# Mutating an antibody Fv against a UspA-like protein

The target was the universal stress protein UspA-like protein from Saccharomonospora.

Target sequence: MPGDTPTGGTIVVGIDGSPASRQALRWACFQAEITEASVLAMSVREESELLPGSEFALRQRGAWRDDDAVRAALHRDVGMVATSAPVRELVVTGEPADELLAAAADADLLVLGAHGYRALSTTPLGGVATECVRRAVCPLVLVPAAPAR

Starting Fv, numbered sequentially along each chain: VH: DVQLQESGPSLVKPSQTLSLTCSVTGDSRSRKSSSWIRKFPGNRLEYMGYVFGSVGADYNPSLKSRISITRDTSKNQYYLDLNSVTTEDTATYYCANFDVRYWGQGTLVTVSA VL: DIVLTQSPATLSVTPGNSVSLSCRASQSGTSKVHWYQQKSHESPRLLIKATSTLVSGIPSRFSGSGSGTDFTLSINSVETEDFGMYFCQQLHGNHITFGGGTKLEIK

A model of the two together, with the target as the first chain:
């Protein structure tokens, strides 16, 4: 029966410019082609907090950027994927896990890059992925950066 | 599939706010986003913006100072507000789904004194 | 920003002949071009997605090609039902931009 599989669903992919997030985007686009889903490629720009220098520290890692820079980076990453799946882009400001989970509430699948085997306490995907796993409201896929085998 | 239907006034006076509703029915999972496009006399199409769920909206920069697209999660309805209209905003207004594949039938809005 | 220029503005053709419609982007980029058809009193209909992928249910006489700044919609053996407006469309960043359209009409 046509339509028994969710056709026209939405896959949300979190993109922070890391190699893992780019692999997550490629994987999500491939899944969207197979399932005839659409992709929301989403980047979260962390808010400038009351802590002095937090924006500076993220900028030093390449994680924080002004709004135009985040939009341009997201567009470049999306454009590098050869896909026939529809991909829309969105940049929001807020806490990464909170915003990704809010988008996941209206999605069929959440896809994130994983950095779980990196024991670095400051990577957004380490903490972000962990929090999304704890609080997920839809199926969640974690995609590693490491090459296949 | 998804069905989309625009509704609202067909006549709006200059300087007022144009307000339209997009009602989305069909597959519950496809009802989470709405895009708005308008067609001017002379067949020129213009993308206005979209909203996804409750996380955010994105707008055409040429409209960003005047436009708001919002969602009522309890009714599966999306709202377009365009402030301070002029006769140049006379157009057929369409709502469409997330990937802009399915379009409503469109509603003509005339801005006239 | 990105401007999509479609040419010709009007194309007159006898049914049975083949035509090509041009869409030129003002910047080279990674964007994909989509093609829509709009007949009188109808909503736009997606024909081609991602430059060259034919949408399910669209007749095989339609095809798309192109790269860089130059994109083409081809219709082999135009049928009377094909007359109407054709628009190209692309995403640039988070914005959708449409071309000015080509009117395909009977000669």
């Amino acid at each position: 029966m046509p339509g028994d599989t969710p056709t026209g669903g939405t896959i949300v992919v979190g993109i922070d410019g890391s190699p893992a997030s780019r692999q997550a985007l490629r994987w999500a686009c491939f899944q969207a082609e197979i399932t005839e889903a659409s992709v929301l490629a989403m980047s979260v720009r962390e808010e400038s907090e009351l802590l002095p220098g937090s924006e500076f520290a993220l900028r030093q890692r390449g994680a924080w950027r002004d709004d135009d820079a985040v939009r341009a980076a997201l567009h470049r990453d999306v454009g590098m994927v050869a896909t026939s799946a529809p991909v829309r882009e969105l940049v929001v400001t807020g806490e990464p896990a909170d915003e990704l989970l809010a988008a996941a509430a209206d999605a069929d699948l959440l896809v994130l890059g994983a950095h779980g085997y990196r024991a670095l306490s400051t990577t957004p995907l380490g903490g972000v992925a962990t929090e999304c796993v704890r609080r997920a409201v839809c199926p969640l896929v974690l995609v590693p950066a490491a090459p296949a085998r | 599939d998804v069905q989309l239907q625009e509704s609202g006034p067909s006549l709006v006076k200059p300087s007022q706010t144009l307000s339209l509703t997009c009602s989305v029915t069909g597959d519950s999972r496809s009802r989470k986003s709405s895009s708005w496009i308008r067609k001017f006399p002379g067949n020129r199409l213009e993308y206005m913006g979209y909203v996804f769920g409750s996380v955010g909206a994105d707008y055409n920069p040429s409209l960003k100072s005047r436009i708001s697209i919002t969602r009522d999660t309890s009714k599966n309805q999306y709202y377009l507000d365009l402030n301070s209209v002029t006769t140049e905003d006379t157009a057929t207004y369409y709502c469409a789904n997330f990937d802009v594949r399915y379009w409503g039938q469109g509603t003509l809005v005339t801005v006239s004194a | 920003d990105i401007v999509l220029t479609q040419s010709p503005a009007t194309l007159s053709v006898t049914p049975g002949n083949s035509v090509s419609l041009s869409c030129r982007a003002s910047q080279s980029g990674t964007s994909k071009v989509h093609w829509y058809q709009q007949k009188s009193h109808e909503s736009p209909r997606l024909l081609i997605k991602a430059t060259s992928t034919l949408v399910s249910g669209i007749p095989s006489r339609f095809s798309g090609s192109g790269s860089g700044t130059d994109f083409t919609l081809s219709i082999n053996s135009v049928e009377t039902e094909d007359f109407g407006m054709y628009f190209c469309q692309q995403l640039h960043g988070n914005h959708i931009t449409f071309g000015g359209g080509t009117k395909l009409e009977i000669k």

All structures and binding outcomes here were computed, and none was measured.

1. The first mutant combined VH Ser35 to Val, VH Tyr50 to Lys and VL His92 to Gln. It came out far behind the starting design in the prediction. Ser35 in CDR-H1 had hydrogen-bonded to target Arg88, while Tyr50 in CDR-H2 lay against that arginine and bonded to the backbone of target Glu89. The mutant could not be placed reliably, but losing Ser35's hydroxyl and Tyr50's ring plausibly left Arg88 poorly accommodated. The starting Fv remained the working design.

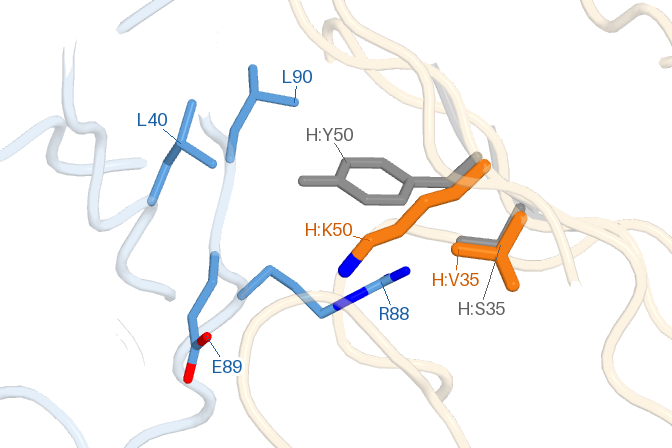
VH Tyr50 to Lys and Ser35 to Val, laid onto the earlier pose near target Arg88 and Glu89, with old side chains gray, new ones orange and target residues blue. Each close-up shows one of several predicted models, with close polar atoms joined by dashes; the discussion ignores those that don't recur across predictions.

2. VH Ser30 to His and VL Lys32 to Pro were together predicted to boost binding. His30 made no lasting contact, and Pro32 only grazed target Thr83. Elsewhere, VH Arg29 settled against target Gly9 and VL Leu91 against target Arg88, so the benefit may have been indirect, through the shapes of the loops. This mutant became the working design.

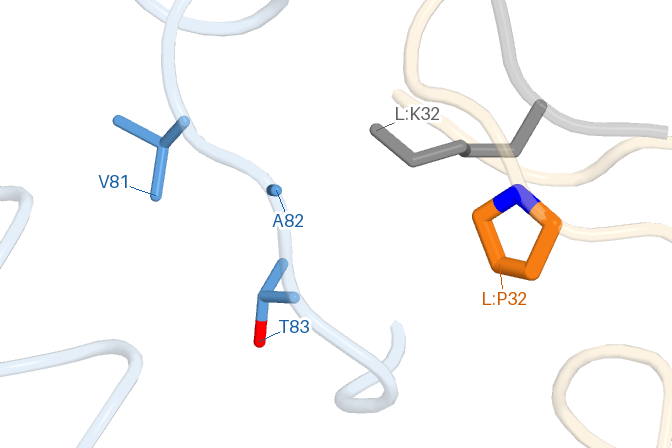
VL Lys32 to Pro beside target Val81, Ala82 and Thr83.

3. For VH Tyr50 to Lys, VH Phe98 to His and VL Thr30 to Trp, the predicted effect was strongly negative. Lys50 put a positive charge beside target Arg88. Phe98 in CDR-H3 had covered target Ser38, Val39, Leu40 and Arg88, whereas the more polar histidine hardly reached the surface. Trp30 met target His75 but gave up a hydrogen bond to the target Gly79 backbone. The pose shifted, and VH Ser35 and Tyr47 lost their bonds to Arg88. The mutant was discarded.

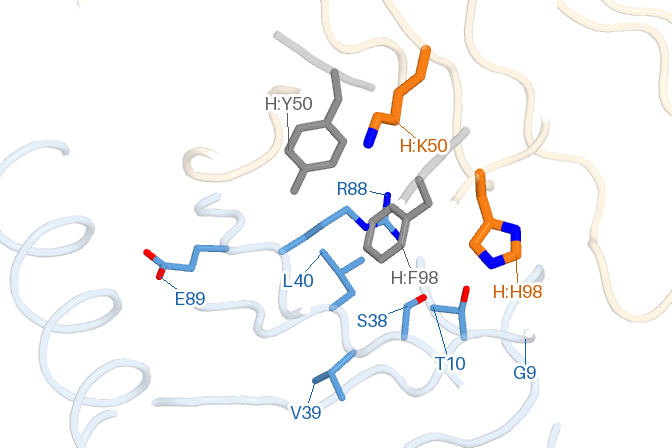
VH Phe98 to His and Tyr50 to Lys near target Ser38, Leu40 and Arg88.

4. VH Tyr50 to Asp, Ala57 to Gly and Asp99 to Gly left the Fv far behind in the prediction. Asp50 formed a salt bridge with target Arg88, but the pose moved and VH Ser35 lost its bond to that residue. The glycines gave up contacts with target Leu90 and Pro86. Since mutants with either charge at position 50 fared badly, tyrosine's ring and hydroxyl probably mattered more than charge pairing. The working design was unchanged.

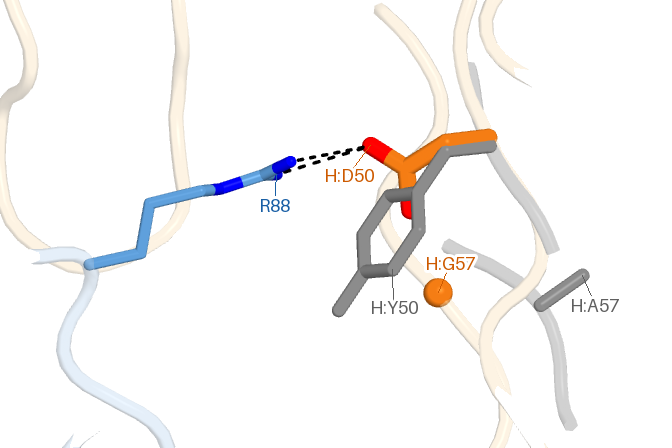
VH Tyr50 to Asp and Ala57 to Gly near target Arg88, with the old binder laid onto the new pose.

5. A mutant carrying VH Tyr50 to Lys, VL Leu91 to Trp and VL Asn94 to Tyr was predicted to diminish binding sharply. In CDR-L3, Leu91 had rested on target Arg88 and Asn94 had hydrogen-bonded to target His75. No dependable pose emerged. The larger rings may have crowded the interface, but Lys50 had already appeared in two poor mutants and could have been enough by itself. None of the mutations was kept.

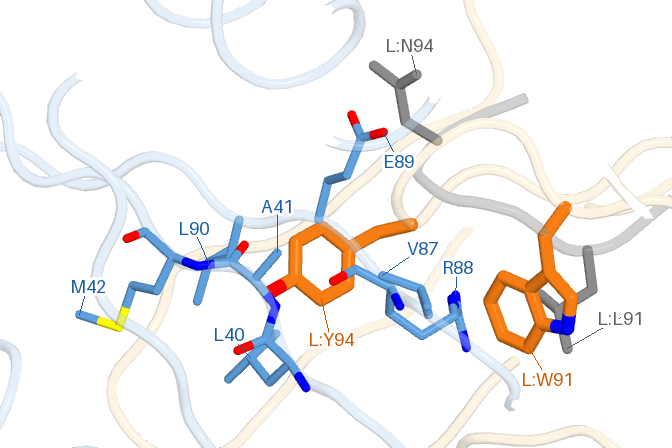
VL Asn94 to Tyr and Leu91 to Trp, laid onto the earlier pose near target Arg88, Glu89 and Leu90.

6. With VH Gly56 to Tyr, Asp58 to Glu and Phe98 to Trp, the predicted effect was negative. Tyr56 spread over a hydrophobic patch including target Met42, Leu90 and Val92 and hydrogen-bonded to target Glu99, while Trp98 retained most of phenylalanine's contacts. However, Glu58 lost the salt bridge to target Arg71, and the bonds from VH Ser35 to target Arg88 and VH Tyr50 to target Glu89 disappeared. The added surface apparently did not make up for the disturbed center, and the mutant was dropped.

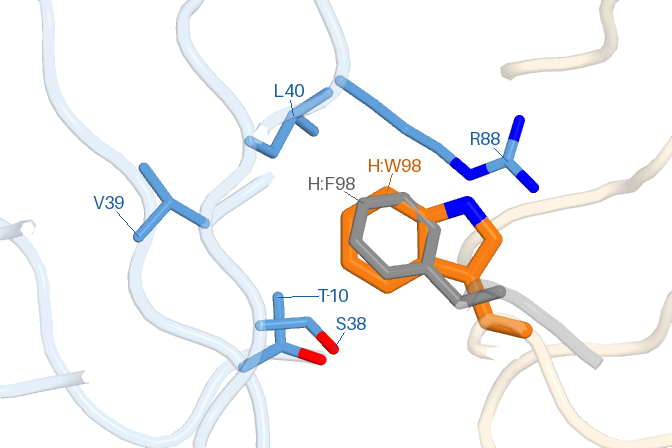
VH Phe98 to Trp against target Thr10, Ser38, Leu40 and Arg88.

7. VH Ser35 to Pro with VL Ile96 to Pro came out well behind in the prediction. Ser35 had hydrogen-bonded to target Arg88 and Ile96 had leaned on it, but the prolines only brushed it. Proline, like the valine tried earlier at position 35, has no hydroxyl to offer, and it also restricts the backbone. The working design stood.

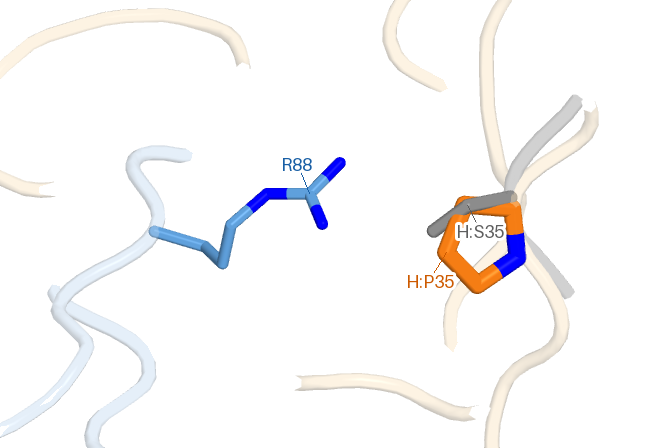
VH Ser35 to Pro beside target Arg88.

8. The combination of VH Phe52 to Trp, VL Ser31 to Lys and VL His95 to Arg came out ahead in the prediction. Trp52 in CDR-H2 kept phenylalanine's contacts with target Thr10, Leu40, Ala103 and Asp106, traded Val12 for Ala107, and added a hydrogen bond to the Ala103 backbone. An indole can donate such a bond while filling a largely nonpolar site. Lys31 made only glancing contact and Arg95 nothing steady, so tryptophan was the likeliest contributor, though it was not tested alone. All three entered the working design.

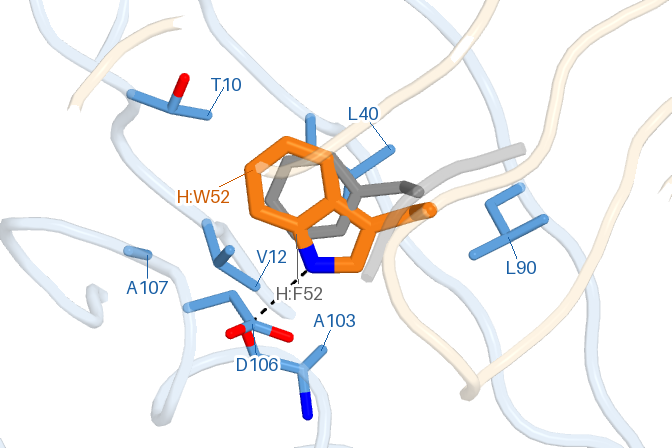
VH Phe52 to Trp among target Thr10, Leu40, Ala103, Asp106 and Ala107.

9. VH Arg29 to Gly, VH Gly56 to Ala, VH Phe98 to Gly and VL Leu91 to Gly had a large negative predicted effect. Gly98 preserved the backbone hydrogen bond to target Arg88 but none of the ring's packing. Gly91 lost target Val87 and Arg88, Gly29 lost target Thr7 and Gly9, and Ala56 added little. Backbone bonding apparently could not stand in for the missing side chains, and the mutant was set aside.

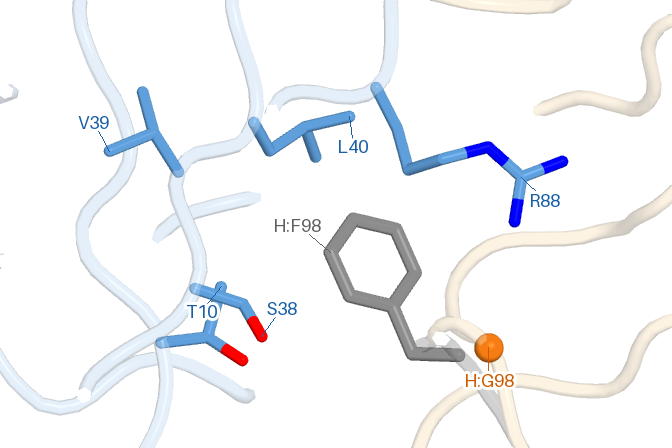
VH Phe98 to Gly near target Thr10, Ser38, Val39, Leu40 and Arg88.

10. Next came VH Gly56 to Ser, VH Asp99 to Asn, VL Leu91 to Ser and VL Asn94 to Gln, which were predicted to diminish binding greatly. Ser91, small and polar, scarcely reached target Val87 and no longer supported Arg88. Asn99 left target Pro86, Gln94 moved from target Glu89 to Arg71, and Ser56 changed little. Thinner packing along target residues 86 to 89 was a plausible cause. No mutation was carried forward.

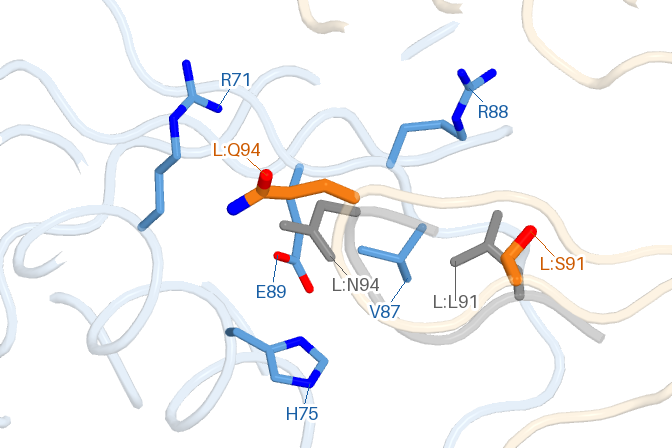
VL Asn94 to Gln and Leu91 to Ser near target Arg71, Val87, Arg88 and Glu89.

11. The prediction put VH Trp52 to Phe, VH Phe98 to Leu and VL Gly29 to Ser far behind. Phe52 still filled its site but lacked the hydrogen bond to target Ala103. Leu98 held only target Arg88, losing Thr10, Ser38, Val39 and Leu40, and VH Ser35 again lost its bond to Arg88. Ser29 made no stable contact. Hydrophobicity alone seemed insufficient at position 98, although the reversion at 52 may have shared the cost. The working design was retained.

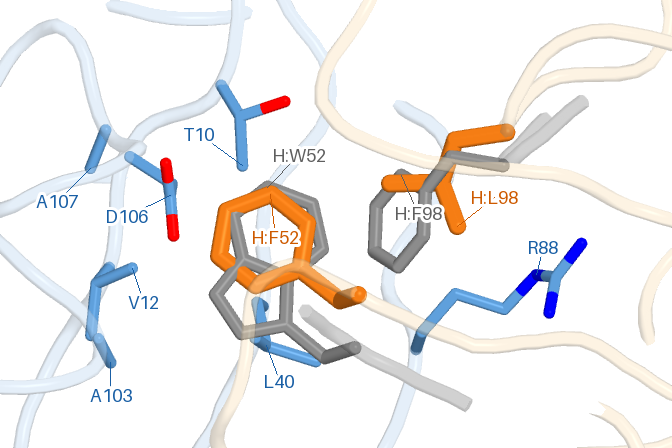
VH Trp52 to Phe and Phe98 to Leu near target Leu40, Arg88 and Ala103.

12. VH Arg29 to Lys, VH Asp58 to Ser and VL Lys49 to Asn left predicted binding essentially unchanged. Ser58 and Asn49 gave up salt bridges with target Arg71 and Glu36, respectively, while Lys29 formed one with target Asp108. Either these ion pairs contributed little, as is common near solvent, or the gains offset the losses. The mutant was not adopted.

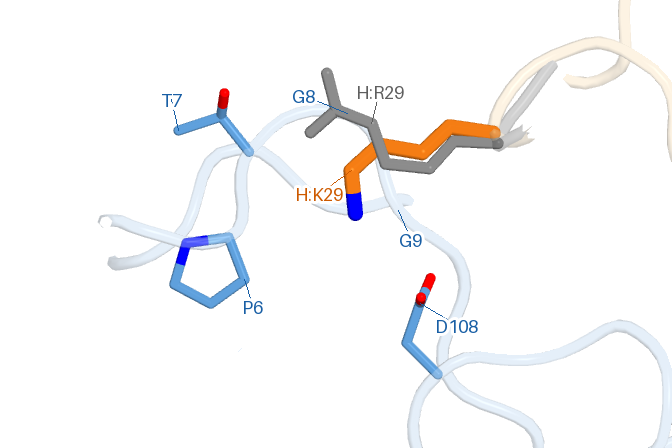
VH Arg29 to Lys near target Thr7, Gly8, Gly9 and Asp108.

13. For VH Gly56 to Asn with VH Asp99 to Glu, the predicted effect was heavily negative. Asn56 rested on target Leu90 and Val92, and Glu99 kept target Pro86 while hydrogen-bonding to target Ser38. Only the loss of VH Val55's packing on target Ala102 and Ala103 looked harmful, so the contacts did not fully explain the drop. Any side chain at 56 may distort a loop that relies on glycine's flexibility. Both mutations were left out.

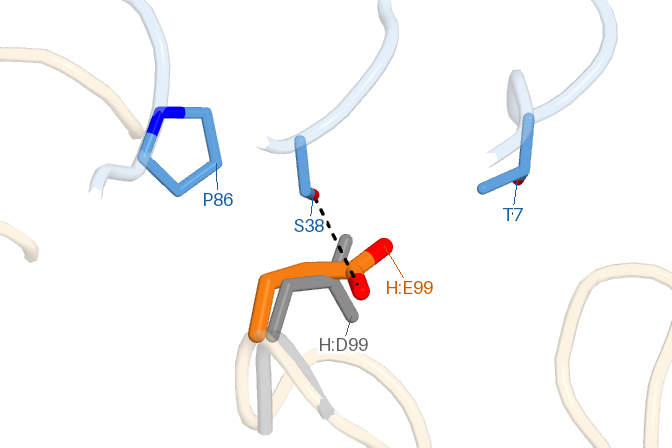
VH Asp99 to Glu near target Thr7, Ser38 and Pro86.

14. VH Lys32 to Gly, VH Ser54 to Asn, VL His92 to Asp and VL Asn94 to Glu were jointly predicted to boost binding. Asp92 and Glu94 both settled against target His75, and VL Gly93 between them gained a backbone-to-backbone hydrogen bond with target Glu89. Carboxylates can suit a histidine, and a better-seated CDR-L3 may have outweighed Glu94's nearness to the like-charged Glu89. Gly32 largely released target Asp106, and Asn54 had no steady partner. All four joined the working design.

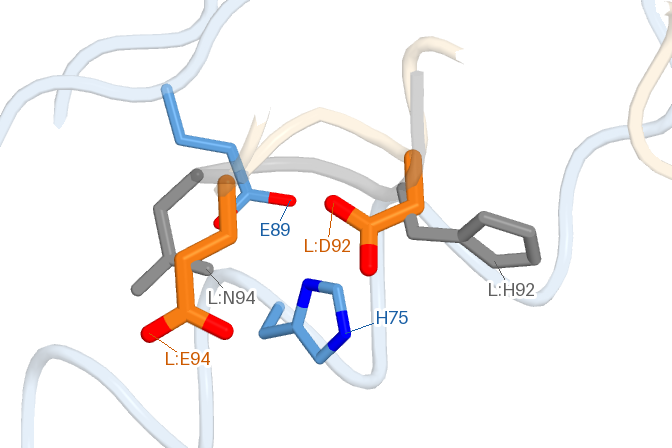
VL Asn94 to Glu and His92 to Asp beside target His75 and Glu89.

The best design thus accumulated the mutations of mutants 2, 8 and 14. It came out far ahead of the start in the prediction, with a confidently modelled interface.

Final Fv: VH: DVQLQESGPSLVKPSQTLSLTCSVTGDSRHRGSSSWIRKFPGNRLEYMGYVWGNVGADYNPSLKSRISITRDTSKNQYYLDLNSVTTEDTATYYCANFDVRYWGQGTLVTVSA VL: DIVLTQSPATLSVTPGNSVSLSCRASQSGTKPVHWYQQKSHESPRLLIKATSTLVSGIPSRFSGSGSGTDFTLSINSVETEDFGMYFCQQLDGERITFGGGTKLEIK

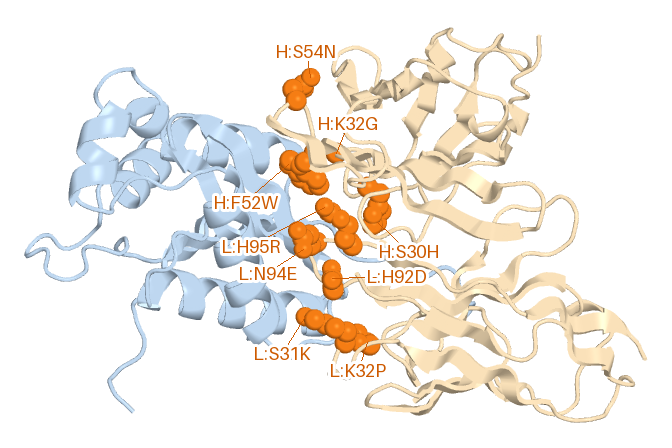
The final complex, with the target pale blue, the binder pale orange and side chains that differ from the start as orange spheres.

Because mutations came in groups, preferences at single positions remained inferences. Above all, the predictions favored enclosing target Arg88, with hydroxyls from VH Ser35 and Tyr47 and packing from VH Tyr50, VH Phe98 and VL Leu91. Phenylalanine suited position 98, where it also spanned target Ser38 to Leu40. They also favored tryptophan at VH 52 against target Leu40 and Ala103, a small hydrophobic side chain at VH 55, aspartate at VH 99 by target Ser38 and Pro86, and acidic residues at VL 92 and 94 beside target His75.

The predictions disfavored mutants with a charge at VH 50, no hydroxyl at VH 35, a side chain at VH 56, or a replacement for VH Phe98, VH Asp99 or VL Leu91. Outlying salt bridges appeared more exchangeable, and extra contacts did not pay when the arrangement around target Arg88 was disturbed.